# Reading the interface of a minibinder for a Lentisphaera glycoprotease family protein

The target is a glycoprotease family protein from Lentisphaera, or possibly one domain of it: MIALLDTSTDTAVFALIKDGETLFHAEKTGRFGASVILPKMIESAREQGLHISEVQSWLVGKGPGSFTGTRVGIAFAHGISTGFGTLMKGCNSGFSFLEYAIKEKPDVQSIAVLHDGRRDEVIANTFELLEGQWTEKEIFICKIAEIAEKSSEYDALVSPMPEEKLAEVNSSIPLICDVKPHIQGLCLDGHAHPKDPSEEALSLQPIYVRPAVFVEPLKTRNPQI

The starting design is a 63-residue minibinder: MLFVFVFVSKDGKPVIVKITKDEDGEVLEIEKSEEPQTISLEELKEEFKKEDENLEFFVFYNN

Predicted structure:
């Protein structure tokens, strides 16, 4: 049995797969984030007789996406790996969006996934179909106003962002907005599953497009005495 | 706000993932640790509850 997890968007998604069949699927969009939602989804699976202790392999979204949300999902994965000894595979979270383009245009060979880059920017996460396998190509930041100029290199654009945030995009190719992660898409990642903790650690490295900026905490709350 | 995940193995030490959030829901800190097998889950929960009365505490078992 394989587990699929992604917390890189405002929608946490958890699924259990066996022999190509989805045995359990839960998703929740919410203010509380993955730290509250994950335990509840796992408890719901247990109530149906599906135990995470029986999972042989985990596929975990590592971004691009929410910095905070992705860290919670990866921290959970490390807890399972350390506590249960089950090795985890980190996957580019962009894989969970490819099926929307494939369904819209079955002959698609190149896809750009557009993640929220804050303000007037997106994080473009690009994929190509090479010898029957979807492969990561590039990750870069660009302004929303400039997407149409770059879009001619791709067969489709997919984004979890609201349509209104991408309204100024004058793309001549399909642009599919307002979509949630299709978690089974993580199975399209062709990288080998980690065989030891060293490979696991490399696999679970979060995808951050911008350098982390360390800022000393501001003392805006009441200090403790 | 404090969120604690505990991963319990049949033959191993309990593994703890501790997540600290501010009042806006932003993650301030994430820590992973292991506890001695001799500590009970009840004792562990009470220790974390001293840090935050509104503790969320979740336990996951390996059969």
């Amino acid at each position: 049995m394989i587990a699929l997890l992604d917390t890189s968007t405002d929608t946490a998604v958890f699924a259990l797969i066996k022999d190509g069949e989805t045995l359990f699927h839960a998703e929740k969009t919410g203010r509380f984030g993955a730290s509250v939602i994950l335990p509840k989804m796992i408890e719901s699976a247990r109530e149906q007789g599906l135990h995470i202790s029986e999972v042989q392999s985990w596929l975990v979204g590592k971004g691009p996406g929410s910095f905070t949300g992705t860290r919670v999902g990866i921290a959970f994965a490390h807890g399972i790996s350390t506590g249960f000894g089950t090795l985890m595979k980190g996957c580019n979270s962009g894989f969970s969006f490819l099926e929307y383009a494939i369904k819209e245009k079955p002959d698609v060979q190149s896809i750009a996934v557009l993640h929220d880059g804050r303000r007037d920017e997106v994080i473009a996460n690009t994929f190509e179909l090479l010898e029957g396998q979807w492969t990561e190509k590039e990750i870069f930041i660009c302004k929303i106003a400039e997407i149409a100029e770059k879009s001619s290199e791709y067969d489709a654009l997919v984004s979890p962002m609201p349509e209104e945030k991408l309204a100024e995009v004058n793309s001549s190719i399909p642009l599919i907005c307002d979509v949630k992660p299709h978690i089974q898409g993580l199975c399209l990642d062709g990288h080998a599953h980690p065989k030891d903790p060293s490979e696991e650690a490399l696999s679970l490295q979060p995808i951050y497009v911008r350098p982390a900026v360390f800022v000393e905490p501001l003392k805006t709350r009441n200090p403790q005495i | 706000m404090l969120f604690v995940f505990v991963f319990v193995s049949k033959d191993g030490k309990p593994v703890i993932v501790k997540i600290t959030k501010d009042e806006d829901g932003e993650v301030l800190e994430i820590e992973k640790s292991e506890e001695p097998q001799t500590i009970s889950l009840e004792e562990l929960k009470e220790e974390f509850k001293k840090e935050d009365e509104n503790l969320e505490f979740f336990v996951f078992y390996n059969n």

The site is largely helical, taking in target residues Ser35 to Ile42, Ile52, Ser53 and Thr68 to Phe84, with nearby loops supplying Phe32, Lys219 and Arg221. The binder faces it with four strands and their loops.

All structures here are computer models, and their effects on binding are predicted rather than measured. Substitutions are always in the binder, and each variant is compared with the parent, the best design so far.

## 1. Phe3Arg and Glu26Met

Q: Would you expect Phe3Arg with Glu26Met to loosen the binder's hold on the target?

A: Yes, the predicted hold is far looser. In the parent, Phe3 on strand 1 rests against the target's Ser35 and Val36, while Glu26, in a loop, hydrogen-bonds to target Thr68. The variant cannot be placed reliably. Adding charge beside a valine and removing a hydrogen bond could both hurt, but their effects are not separated here.

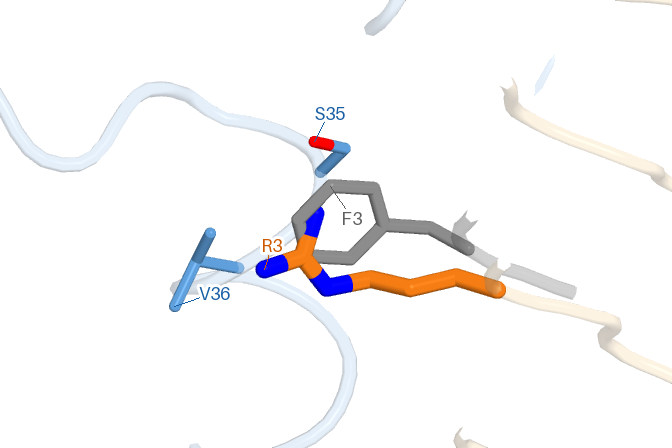
Phe3Arg near target Ser35 and Val36, with the old side chain gray, the new one orange and target residues blue. These views use one predicted model apiece and draw its polar contacts as dashes; the text follows the consensus of the predictions, so the two can differ.

## 2. Phe7His

Q: Is the Phe7His variant predicted to bind more tightly than the parent?

A: No; predicted binding is far weaker. Phe7, on strand 1, lies against the target's Phe76, Gly79, Ile80 and Phe84. Glycine has no side chain, which leaves room for a broad ring to approach the helix. Histidine is smaller and more polar, probably a poor match for this greasy surface, and no dependable binding position emerges.

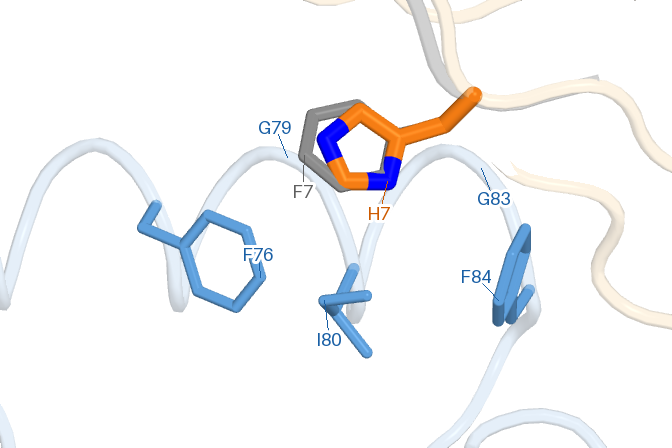
Phe7His, laid onto the parent's pose, with target Phe76, Gly79, Ile80, Gly83 and Phe84.

## 3. Phe7Leu

Q: Characterise the predicted binding outcome of Phe7Leu.

A: Severely impaired binding in the model, again with an uncertain placement. Leucine is hydrophobic but lacks the flat ring that lies against target Phe76 and Phe84. Together with the histidine result, this suggests that the patch needs phenylalanine's size and shape as well as its nonpolar character.

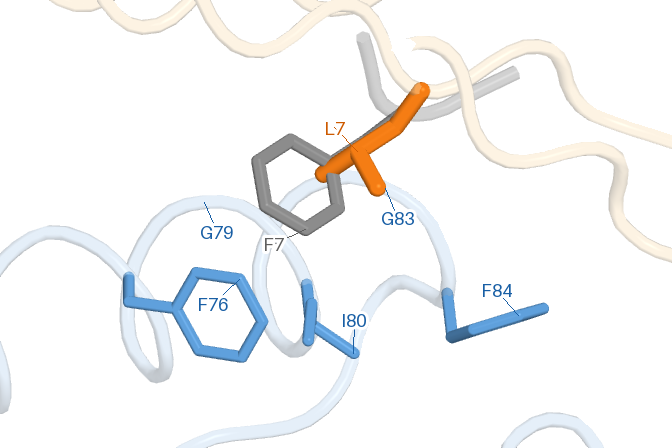
Phe7Leu with target Phe76, Gly79, Ile80, Gly83 and Phe84.

## 4. Phe60Met

Q: Tighter or looser predicted binding after Phe60Met?

A: Looser, by prediction. On strand 4, Phe60 touches the target's Pro39, Ile42, Ile52 and Phe76. Methionine keeps the others but misses Ile52, so a slim, flexible chain seems to fill this space less well. Binder Phe3 also loses target Val36. New contacts from binder Ser9, Val15 and Asn63 to target Gly83, Gly79 and His51, respectively, do not compensate.

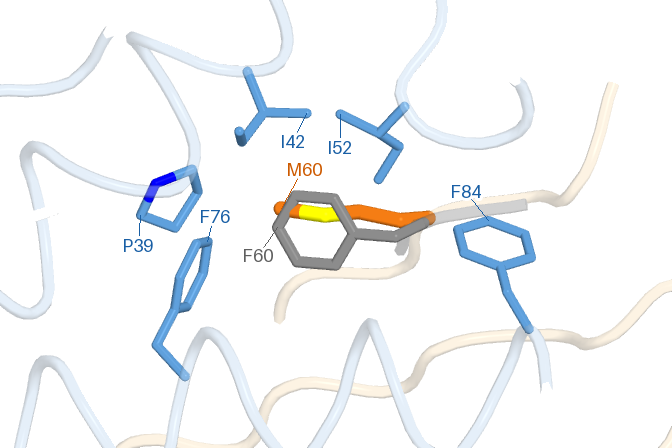
Phe60Met with target Pro39, Ile42, Ile52, Phe76 and Phe84.

## 5. Glu26Leu

Q: Could you tell me whether the Glu26Leu variant should bind more tightly or more loosely than the parent?

A: Far more loosely, according to the prediction, which finds no trustworthy arrangement of the complex. Leucine cannot make the hydrogen bond that Glu26 forms with target Thr68. Both nonpolar replacements here accompany a large decline, suggesting that this loop position needs a polar group.

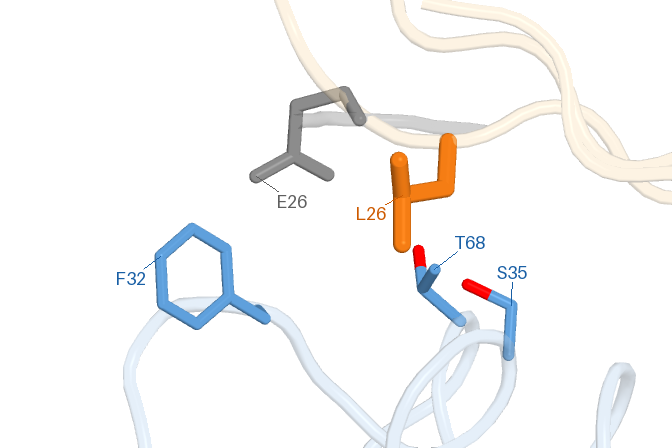
Glu26Leu, laid onto the parent's pose, with target Phe32, Ser35 and Thr68.

## 6. Lys32Met

Q: Would you expect Lys32Met to loosen the binder's hold?

A: No, the modelled hold tightens. Lys32, on strand 3, leans on target His78 and hydrogen-bonds to Thr82. Methionine gives up that bond, keeps His78 and reaches Ala75. An uncharged chain may sit more comfortably against this helix, although the binder also shifts on the target, so the gain need not be purely local. This variant becomes the parent.

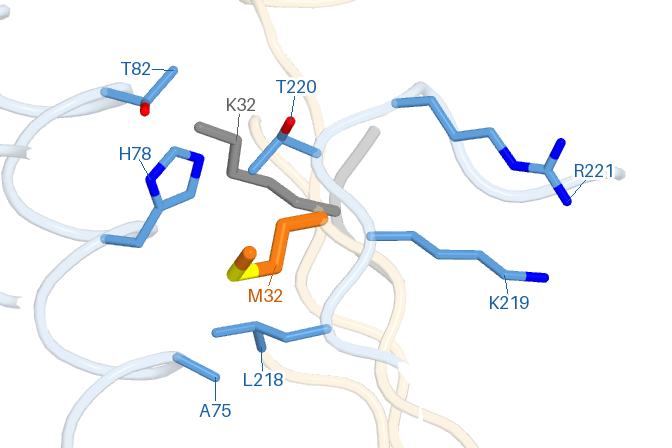
Lys32Met with target Ala75, His78, Thr82 and Leu218 to Arg221.

## 7. Val15Asn and Phe60Tyr

Q: Is the variant with Val15Asn and Phe60Tyr predicted to bind more tightly than the parent?

A: No; computed binding is weaker. On strand 2, Asn15 touches target Thr82 and Gly83 just as valine does. Tyr60 keeps target Ile42 and Ile52 but loses Pro39 and Phe76, and binder Ile30 loses target Ala75. The added hydroxyl may displace the ring, or the polar asparagine may be costly to bury; neither is tested alone.

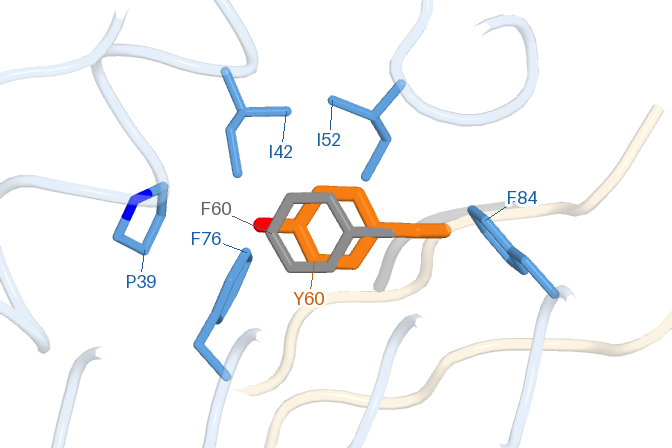
Phe60Tyr with target Pro39, Ile42, Ile52, Phe76 and Phe84.

## 8. Phe5Met and Phe7Leu

Q: Characterise the predicted outcome of Phe5Met with Phe7Leu.

A: Greatly impaired predicted binding. Phe5, on strand 1, touches target Ser35 and Pro39 and shares Phe76 with the binder's Phe7. With both rings gone, the model leaves the binder's position in doubt. Phe7Leu is already very damaging alone, so this says little about Met5.

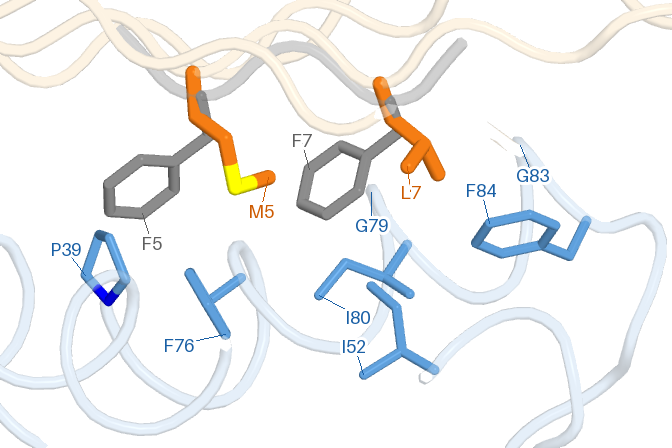
Phe7Leu and Phe5Met with target Pro39, Ile52, Phe76, Gly79, Ile80, Gly83 and Phe84.

## 9. Phe7Ile and Ser33Met

Q: Tighter or looser predicted binding after Phe7Ile with Ser33Met?

A: Much looser in the model. Ile7 keeps target Gly79, Ile80 and Phe84 and adds Gly83, but no longer reaches Phe76. On strand 3, the parent's Ser33 makes a backbone hydrogen bond to target His78, whereas Met33 has no consistent partner. Losing the ring fits the earlier results at position 7, though either substitution may contribute.

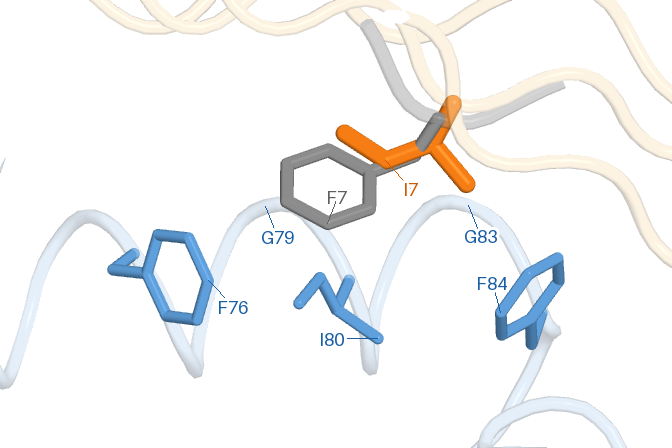
Phe7Ile with target Phe76, Gly79, Ile80, Gly83 and Phe84.

## 10. Asn62His

Q: Could you tell me whether the Asn62His variant should bind more tightly or more loosely than the parent?

A: More loosely, the model suggests. Asn62, in the loop after strand 4, touches target Phe84. Histidine keeps that contact and adds Ser53, but binder Phe60 loses target Ile52. Phe60Met loses the same contact, so the bulkier histidine may be disturbing valuable packing nearby.

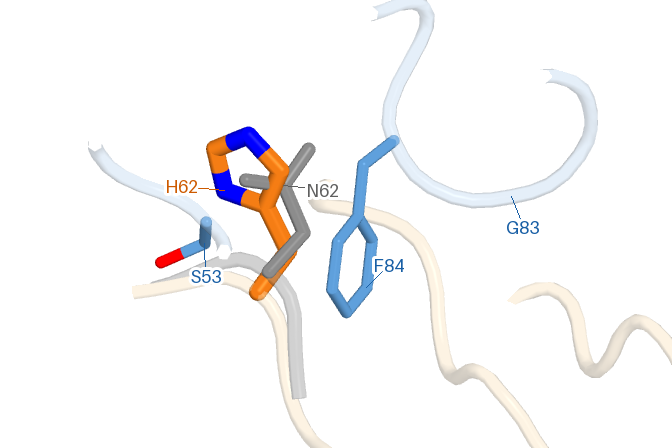
Asn62His with target Ser53, Gly83 and Phe84.

## 11. Glu34Tyr

Q: Would you expect Glu34Tyr to loosen the binder's hold?

A: Yes, it is predicted to loosen. Glu34, on strand 3, only grazes target Thr82, while tyrosine settles against it. The contacts do not explain the decline, but they show that closer contact need not mean a better design.

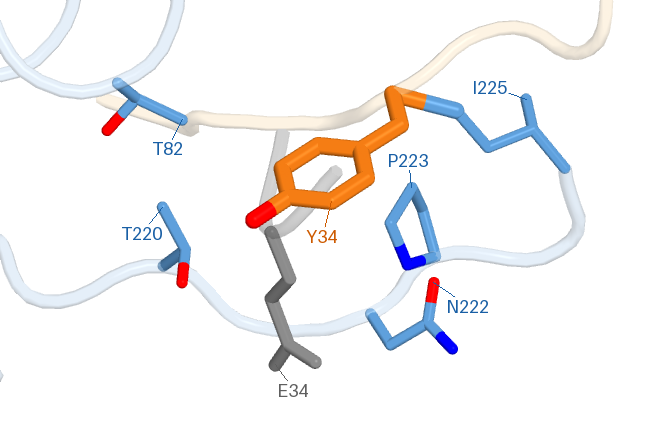
Glu34Tyr, with the parent laid onto the variant's pose, beside target Thr82, Thr220, Asn222, Pro223 and Ile225.

## 12. Leu28Ile

Q: Is the Leu28Ile variant predicted to bind more tightly than the parent?

A: No, predicted binding is essentially unchanged. Leu28, on strand 3, just brushes target Pro217, and isoleucine makes no lasting contact. A conservative swap at the rim probably has little to disturb. The parent stays.

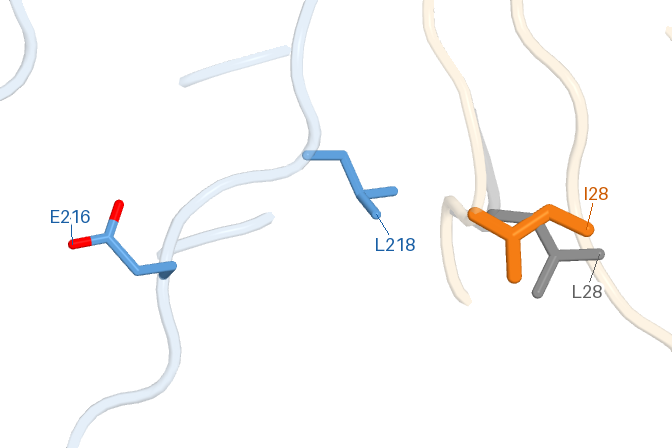
Leu28Ile with target Glu216 and Leu218.

## 13. Phe5Trp

Q: Characterise the predicted binding outcome of Phe5Trp.

A: Improved binding in the model. Tryptophan retains phenylalanine's contacts with target Ser35, Pro39 and Phe76, extends to Val72 and Ala75, and hydrogen-bonds to the Ser35 backbone. Its larger ring and NH donor appear to suit a nonpolar space with a polar edge.

Binder Val17 and Ile19 lose target Ala75 and Val72, respectively, the very residues Trp5 now covers, while binder Phe58 gains target Val36. This variant becomes the parent.

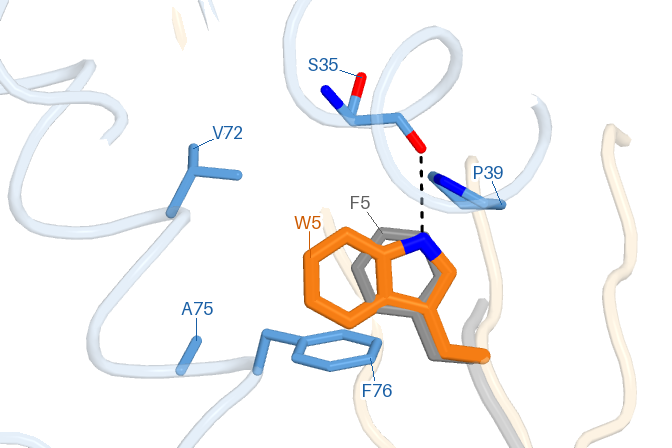
Phe5Trp with target Ser35, Pro39, Val72, Ala75 and Phe76.

## 14. Ser33Thr

Q: Tighter or looser predicted binding after Ser33Thr?

A: Neither, really; the prediction hardly moves. In the current parent, Ser33 only skims target Arg221. Threonine sits against Arg221 and Asn222 and hydrogen-bonds to the Arg221 backbone, while binder Met32 loses target Thr220. These changes along the target loop may offset each other or simply matter little. The parent stays.

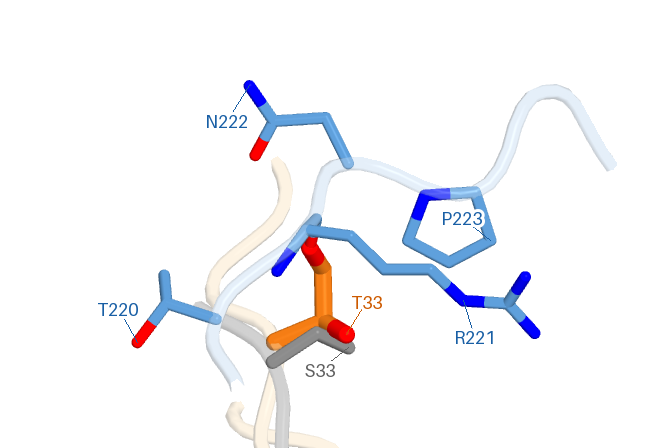
Ser33Thr with target Thr220, Arg221, Asn222 and Pro223.

## 15. Glu35Asp

Q: Could you tell me whether the Glu35Asp variant should bind more tightly or more loosely than the parent?

A: Neither; it is predicted to bind about as well. Neither acid at this strand 3 position engages the target consistently, which probably explains why shortening the chain matters so little. Binder Met32 again loses target Thr220, at no evident cost. The parent stays.

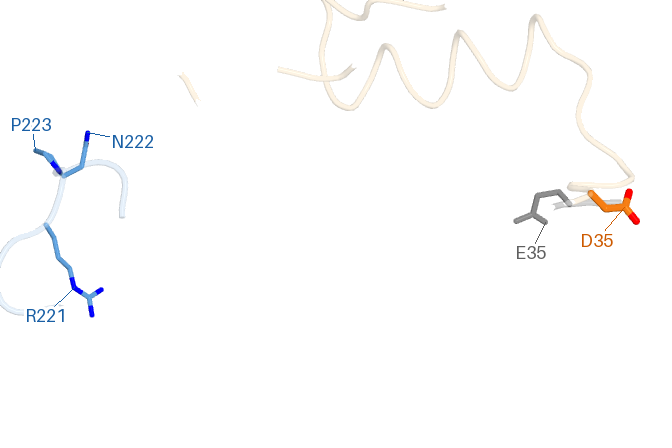
Glu35Asp with target Arg221, Asn222 and Pro223.

## 16. Pro14Ile and Glu34Thr

Q: Would you expect Pro14Ile with Glu34Thr to loosen the binder's hold?

A: No, the predicted hold tightens. Position 14, on strand 2, stays clear of regular target contact with either residue. Glu34 rests on target Thr82 in this parent, whereas threonine scarcely reaches it, and binder Met32 loses target Thr220.

The contacts do not account for the gain. Isoleucine and threonine both favor strands and might steady the binder's fold, but neither can be credited alone. Both are carried forward.

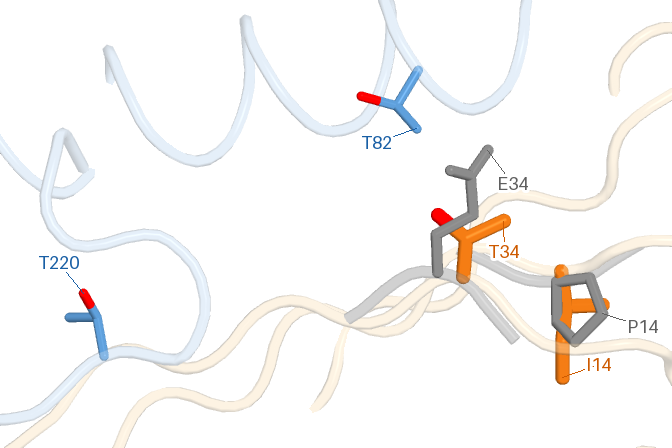
Glu34Thr and Pro14Ile with target Thr82 and Thr220.

## The best design

The best design combines Phe5Trp, Pro14Ile, Lys32Met and Glu34Thr. It is predicted to bind far better than the starting design, and its interface is modelled with confidence.

Its sequence is: MLFVWVFVSKDGKIVIVKITKDEDGEVLEIEMSTEPQTISLEELKEEFKKEDENLEFFVFYNN

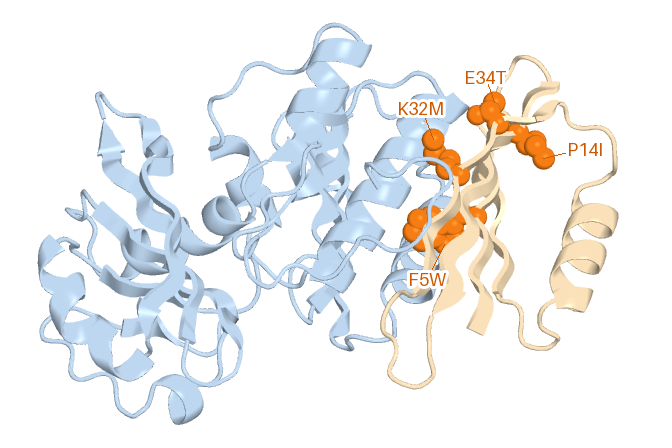
The final complex, with the target pale blue, the binder pale orange and side chains that differ from the start as orange spheres.

## What this target wants from a binder

The predictions favor an aromatic core around the target's Phe76. On the binder, that means tryptophan at position 5, spanning target Ser35 to Ala75; phenylalanine at 7, lying over Gly79 and Ile80 to reach Phe84; and phenylalanine at 60, bridging Pro39 and Ile52. Binder Phe3 and Phe58 extend the packing onto target Val36, though their individual worth is not established.

Around this core, the predictions favor keeping binder Glu26 as a polar partner for target Thr68, and methionine over lysine at position 32, against target His78. Ile14 and Thr34 are favored as a pair. Conservative changes at binder positions 28, 33 and 35 make little predicted difference.

The models argue against smaller or more polar residues at binder position 7, methionine at 60, nonpolar residues at 26, tyrosine at 34 and histidine at 62. Extra contacts at the rim bring no dependable predicted gain, and are best avoided if they disturb the central rings.